# Side-chain recognition between a nanobody and a bacterial glutamine amidotransferase domain

A tryptophan on a surface loop was the landmark of this site on the target, a bacterial glutamine amidotransferase domain-containing protein. Around it lay a proline, other aromatic rings and several acidic side chains.

Target sequence: METKKTIAIINDPQVTLGSIQPNDIDQIFAWEIDWKSLSPKDNYIVLGGHMGAYDTEEFPYLTSEKKWLRKVIPLGTKILGICLGAQLIADAMGGKAYLSDEIEFGFKKLEFHNNYDFLSKFENLSVFVWHRDTFTLPPDAELIATSEFPQIFKLFNTFALQFHPEITKELFDIWYNNDISKKELSKFNISQVRTHLANNEELIANGMNKLYEDWKNLKL

Starting nanobody: QVQLVESGGGLVQAGGSLRLSCAASGFDYLAPVMGWYRQAPGKQRELVAAIAWYGKTEYADFVKGRFTISRGNAKNTVYLQMNSLSVEDTAVYYCATGSGRSFGLDDMDYWGQGTQVTVSS

In silico complex, binder last:
């Protein structure tokens, strides 16, 4: 009996698994993948990055990744997309990723429009968002939750999360410590966000690991 | 704690070759950009060559095809193969890492202590 693998696809070397702790997750780099070697029967986590889903001229591997997503999502491959990963899924499947007029940043409570048991923990929690890019939904996608932007959708056996359930204080500090991020977030209270992350790090990590466990065990 | 360690510098005759190496440690992620920068006495530090995680490279105009930057098989290592060296290449060569927004000095987050390259006529 063969056990399904879970493979994390890394799009940005500074955007990693974060608080996801299970040792059964293989990591591969989107810029090095032979996409033809990836089995549609395995489970995938598509991670985030600082680029836009449309930045395919500078990051050509995003074109190959979207082509792969377009192939495997209709086959029923189990995929969890996070931030850029969600935007790539939307863009690949007939939606459109685009740069919005405003940055959504901080801890936000989501409005849920449908119920999934493995997502129920986020119905009463504030989640960490940091994005300026957003997306229109692909055809036939089920919108599950929103802030002022789409936050969770389902398409086939794929779930896409715009927010960062994997966030840690360490990851945030890595993402923030450059001149572009500091300018982008100049109007926000960074100290308050850091304090919230530090005070709630275990709760956030437990939520992410429960999400991963329940998602992995979903019978779809 | 992040640490960059350069090696491979030294004294070489004009027309000769050197290979510089740098290993970065103290973080768990792949460095988005690694590069080589140099500073001759009395001059400002300047880009020599840099390479991004997805393979894009940039070379200063003065390199003129003589140097090649590459990433090593080991995580967070970078090499600079320097051929056809001239006296004008004499400088301290620094390894650096950055976030990948650009290859400019201002976008480098961590620096090594440097290795001396001296080209004799």

The binder's CDR1 and CDR2 loops met at target Pro13 and Trp31, while CDR3 reached target His50 and Ile180. Numbering is sequential along each chain and follows no antibody scheme. All structures and binding effects came from a model's assessment of predicted interfaces, and none was measured.

## Trial 1: Trp53Tyr + Tyr54Lys

In CDR2, Trp53 lay against target Pro13, Trp31, His50, Met51 and Phe59, hydrogen bonding to Trp31 and Tyr61. Binder Tyr54 touched target Phe59 and Tyr61 and hydrogen bonded to Glu58. Replacing both was predicted to be strongly deleterious. No reliable pose emerged; lost aromatic surface was a plausible cause, but neither mutation was isolated.

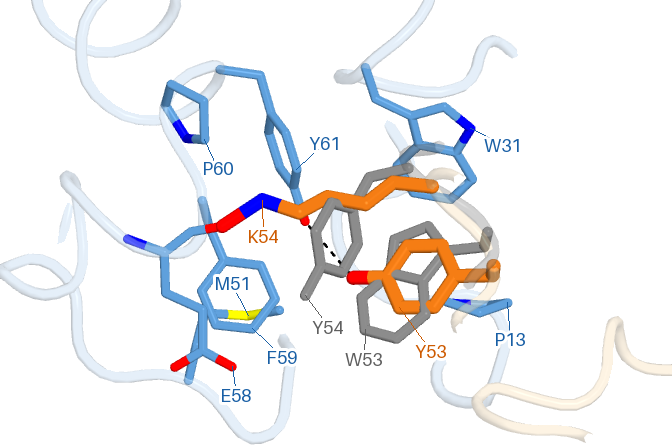
Trp53Tyr + Tyr54Lys, with old side chains gray, new ones orange and target residues, including Trp31, Glu58, Phe59 and Tyr61, blue. In every panel, a dashed line is a polar contact in that particular model; a bond that most other predictions lack is treated as absent in the text.

## Trial 2: Tyr29Trp

Tyr29 of CDR1 rested on target Gln14 and Ile174. Tryptophan was predicted to diminish binding. Its placement was uncertain, but the larger ring may have fitted this spot poorly.

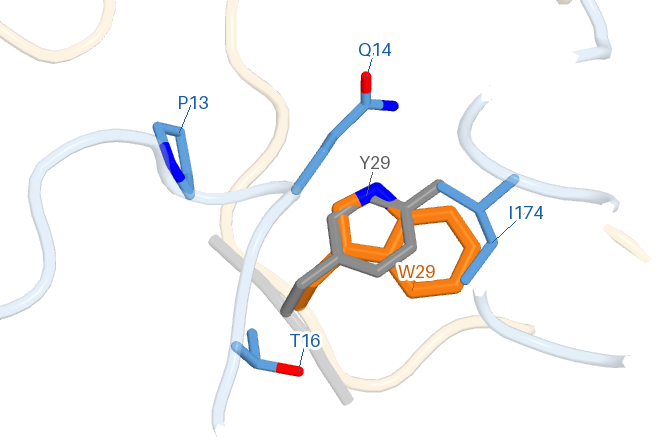
Tyr29Trp beside target Pro13, Gln14, Thr16 and Ile174.

## Trial 3: Arg101Asn

In CDR3, Arg101 lay along target His50 and Ile180. Asparagine was predicted to be deleterious. The complex could not be modelled dependably, though a short amide would probably cover less of these residues.

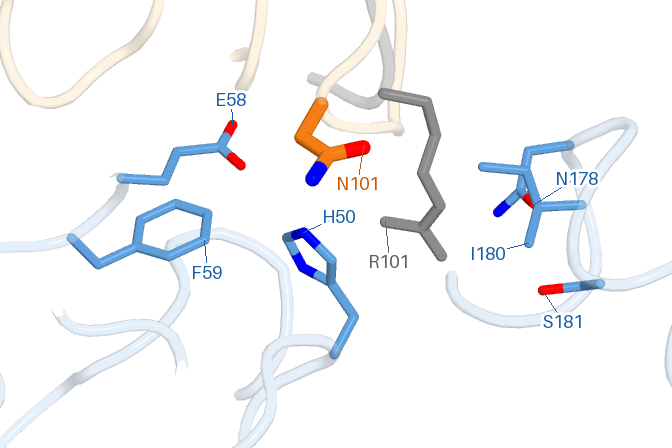
Arg101Asn near target His50, Asn178 and Ile180.

## Trial 4: Tyr29Trp + Arg101Leu

This pair replaced the binder's tyrosine on target Gln14 and Ile174 and its arginine on His50 and Ile180. Predicted binding diminished sharply, and the pose was unresolved. The loss exceeded that for Tyr29Trp alone, suggesting that leucine added a cost.

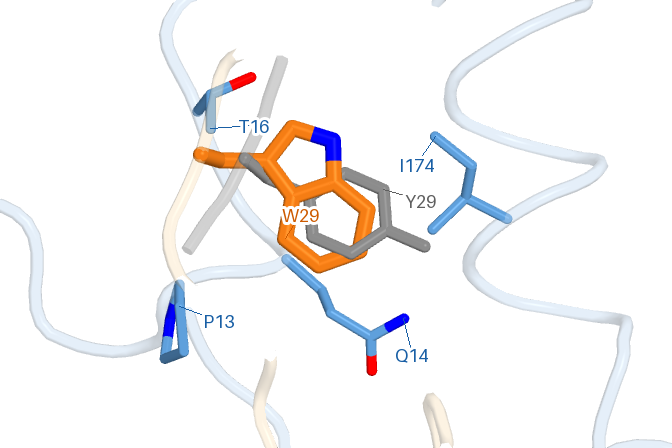
The Tyr29Trp mutation of the pair, with target Gln14 and Ile174.

## Trial 5: Tyr29Gln + Trp53Tyr

Binder Tyr29 covered target Gln14 and Ile174, and binder Trp53 the patch around Trp31. Changing both was predicted to be deleterious. New contacts could not be assigned; each mutation reduced ring surface, and either might have been responsible.

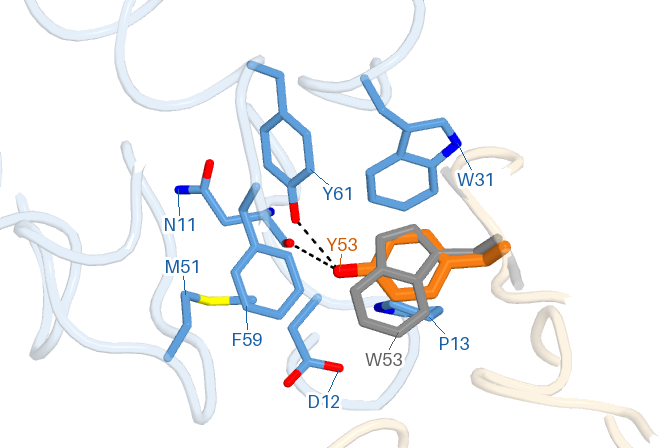
The Trp53Tyr mutation of the pair, among target Pro13, Trp31, Phe59 and Tyr61.

## Trial 6: Arg101Gln

Glutamine replaced the binder arginine that leaned on target His50 and Ile180. It was predicted to diminish binding and gave no trustworthy geometry. Although one carbon longer than asparagine, it apparently still offered too little packing surface.

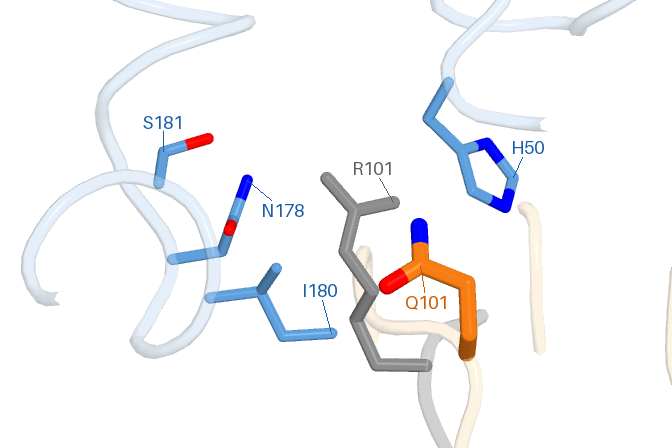
Arg101Gln with target His50, Asn178, Ile180 and Ser181.

## Trial 7: Lys56Ser

Lys56 of CDR2 only grazed target Glu58. Serine was predicted to be strongly deleterious, with no settled pose. Lost charge attraction may have contributed, but so light a contact did not explain so large an effect.

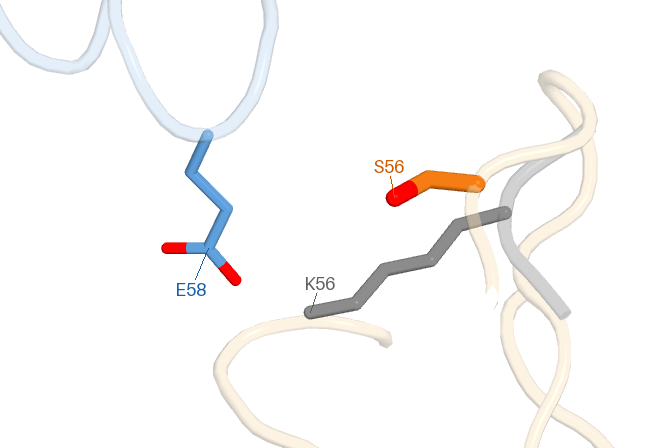
Lys56Ser opposite target Glu58.

## Trial 8: Leu30Glu

Leu30 in CDR1 sat against target Pro13 and Trp31. Glutamate was predicted to diminish binding greatly. Its contacts were uncertain, but stripping water from a carboxylate to place it against two largely nonpolar rings would probably be costly.

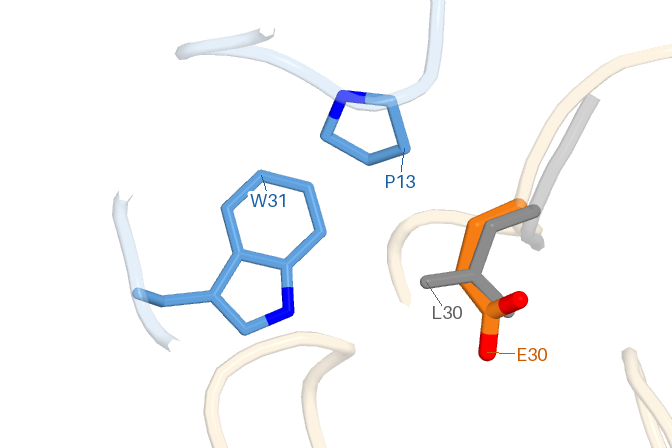
Leu30Glu, laid onto the earlier design's pose, beside target Pro13 and Trp31.

## Trial 9: Tyr54Arg

Binder Tyr54 combined a hydrogen bond to target Glu58 with packing against Phe59 and Tyr61. Arginine was predicted to be highly deleterious and could not be placed reliably. A charge complementary to Glu58 seemed a poor substitute for the ring. The starting nanobody remained the best design so far.

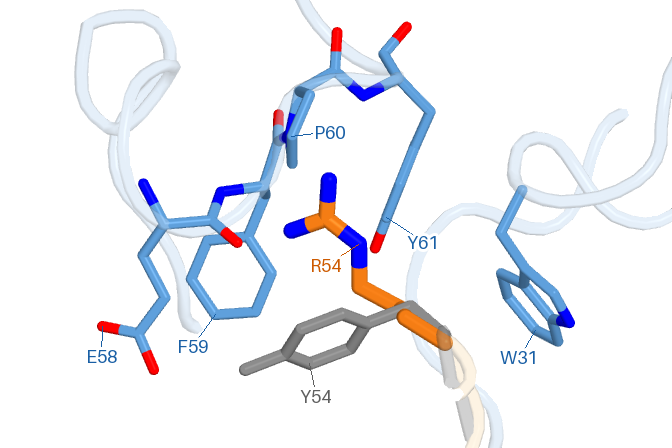
Tyr54Arg, overlaid on the earlier design's pose, near target Glu58, Phe59 and Tyr61.

## Trial 10: Arg101Tyr

Tyrosine replaced the binder arginine lying on target His50 and Ile180. The mutation was predicted to boost binding and was carried forward. Tyr101 kept both contacts, added packing against target Asp12, Gln14 and Asn178, hydrogen bonded to Asp12 and Gln14, and made a backbone hydrogen bond with Asp179. Binder Ser99 also gained a backbone hydrogen bond to target Gln14. A rigid ring tipped with a hydroxyl probably suited this partly polar surface by supplying packing and hydrogen bonds together.

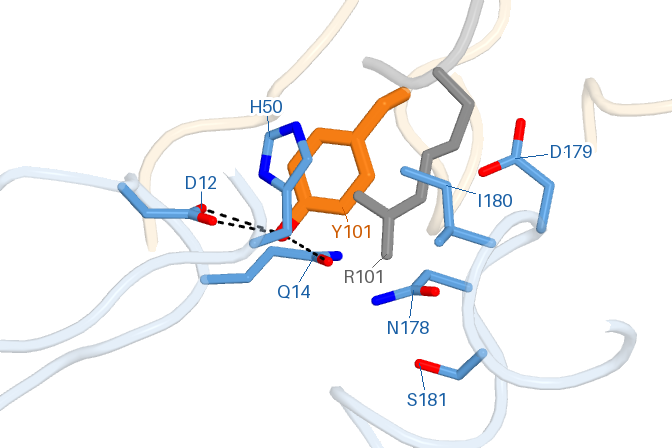
Arg101Tyr among target Asp12, Gln14, His50, Asn178, Asp179 and Ile180.

## Trial 11: Asp28Thr + Leu30Ile

In CDR1, Asp28 lay near the like charge of target Glu170, and Leu30 touched target Pro13 and Trp31. The pair was predicted to be beneficial and joined Tyr101 in the best design so far. Thr28 just brushed Glu170, while Ile30 kept leucine's contacts and also reached target Phe29. Relief of repulsion, wider nonpolar packing or both could have accounted for the gain.

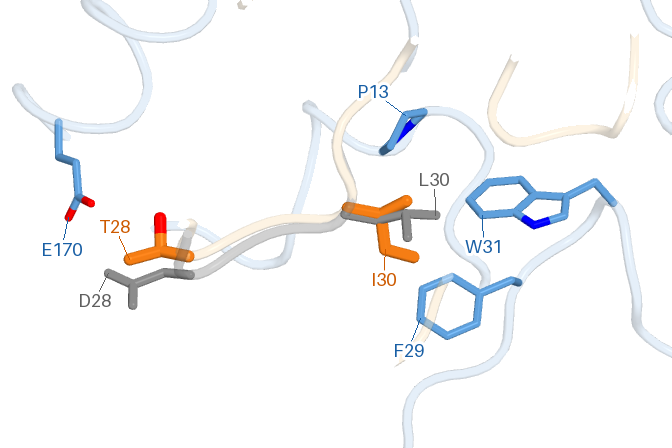
Asp28Thr + Leu30Ile with target Pro13, Phe29, Trp31 and Glu170.

## Trial 12: Ser99Arg + Tyr101Arg

Binder Ser99 hydrogen bonded to target Gln14 and the backbone of Asn177, while binder Tyr101 spanned the surface from Asp12 to Ile180. The two arginines were predicted to diminish binding and were not kept. Arg99 lay against target Asn178, and Arg101 hardly reached His50. Binder Asp107 no longer sat near target Asp179, but the lost bonds and packing probably outweighed any electrostatic relief.

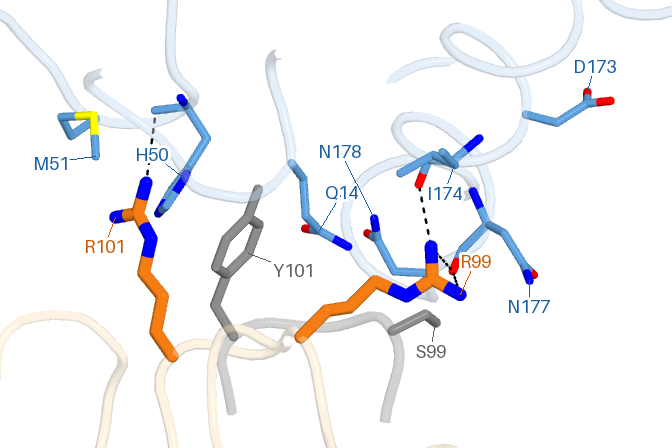
Ser99Arg + Tyr101Arg near target Gln14, His50, Asn177 and Asn178.

## Trial 13: Gly104Asp

Gly104 of CDR3 had no persistent contact with the target. Aspartate was predicted to be beneficial and was retained. It found no lasting partner either, so contacts did not explain the gain. Replacing glycine may have restrained the loop.

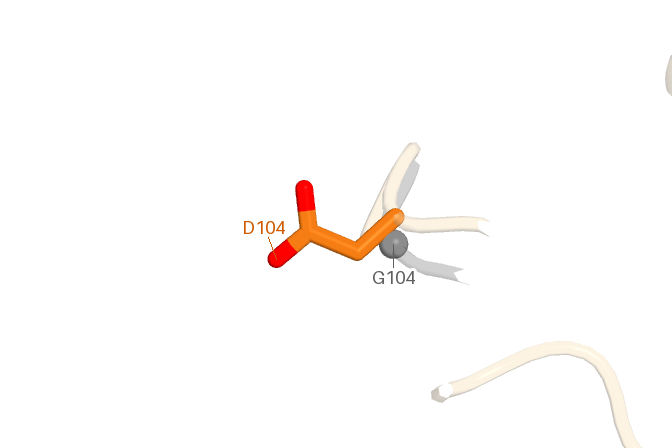
Gly104Asp, with no target residue close enough to be drawn.

## Trial 14: Gly100Tyr

Binder Gly100 lightly touched target Gln14, Asn178 and Asp179. Tyrosine was predicted to diminish binding severely. Its ring packed only against Asn178, and the loop may have needed glycine's small size or backbone freedom to seat neighbouring Tyr101.

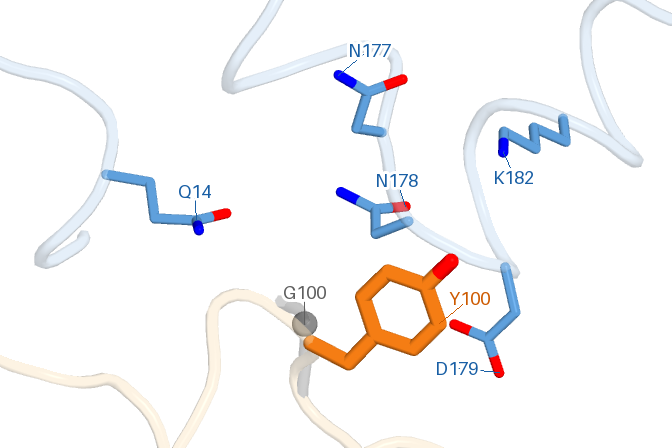
Gly100Tyr beside target Gln14, Asn178 and Asp179.

## Trial 15: Thr28Ile

In the best design so far, binder Thr28 now hydrogen bonded to target Glu170. Isoleucine was predicted to be deleterious. It rested against Glu170 without that bond, suggesting that the carboxylate preferred a hydroxyl partner to a similarly branched hydrocarbon.

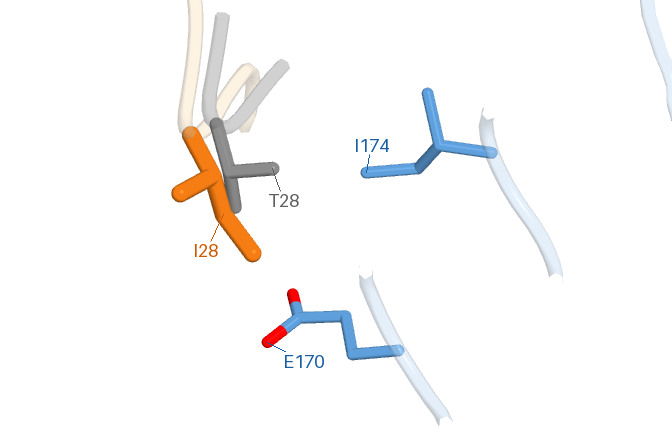
Thr28Ile next to target Glu170 and Ile174.

## Trial 16: Tyr101Gly + Asp104Gly

Binder Tyr101 engaged target Asp12, Gln14, His50 and Asn178 through Ile180, whereas binder Asp104 had no stable partner on the target. Two glycines were predicted to be strongly deleterious. Neither held a contact, and binder Ser99 lost its backbone bond to Gln14. Removing the ring probably mattered, although the pair also undid the favorable Gly104Asp.

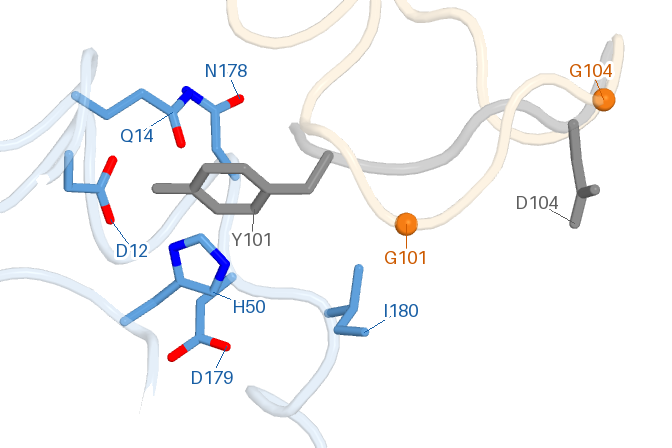
Tyr101Gly + Asp104Gly with target Asp12, Gln14, His50 and Ile180.

## Asp28Thr + Leu30Ile + Arg101Tyr + Gly104Asp

The best design overall was that of trial 13. Its interface was modelled with confidence, and its predicted binding was far better than the starting nanobody's.

Final sequence: QVQLVESGGGLVQAGGSLRLSCAASGFTYIAPVMGWYRQAPGKQRELVAAIAWYGKTEYADFVKGRFTISRGNAKNTVYLQMNSLSVEDTAVYYCATGSGYSFDLDDMDYWGQGTQVTVSS

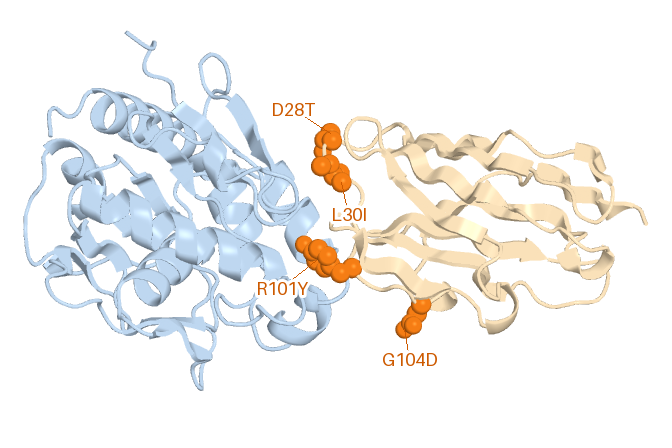
The whole final complex, with the target pale blue, the binder pale orange and side chains differing from the start as orange spheres.

## What the target wanted from a binder

The predictions favored aromatic residues in all three binder loops. Trp53 and Tyr54 covered target Trp31 and Phe59 while hydrogen bonding to Tyr61 and Glu58, respectively. Binder Tyr29 rested on target Gln14 and Ile174, and Tyr101 joined packing on His50 and Ile180 to hydrogen bonds with Asp12 and Gln14. Nonpolar Ile30 and Pro32 of the binder completed the cover of target Pro13.

Around this core, the favored binder had a hydroxyl at position 28 for target Glu170, a lysine at 56 that finally formed a salt bridge with target Glu58, small residues at 99 and 100, and an aspartate at 104 whose role was unclear. The predictions argued against a carboxylate at 30, tryptophan at 29, bulk at 100, amides at 101, and trading the ring at 54 for a positive charge, even beside an acidic target residue.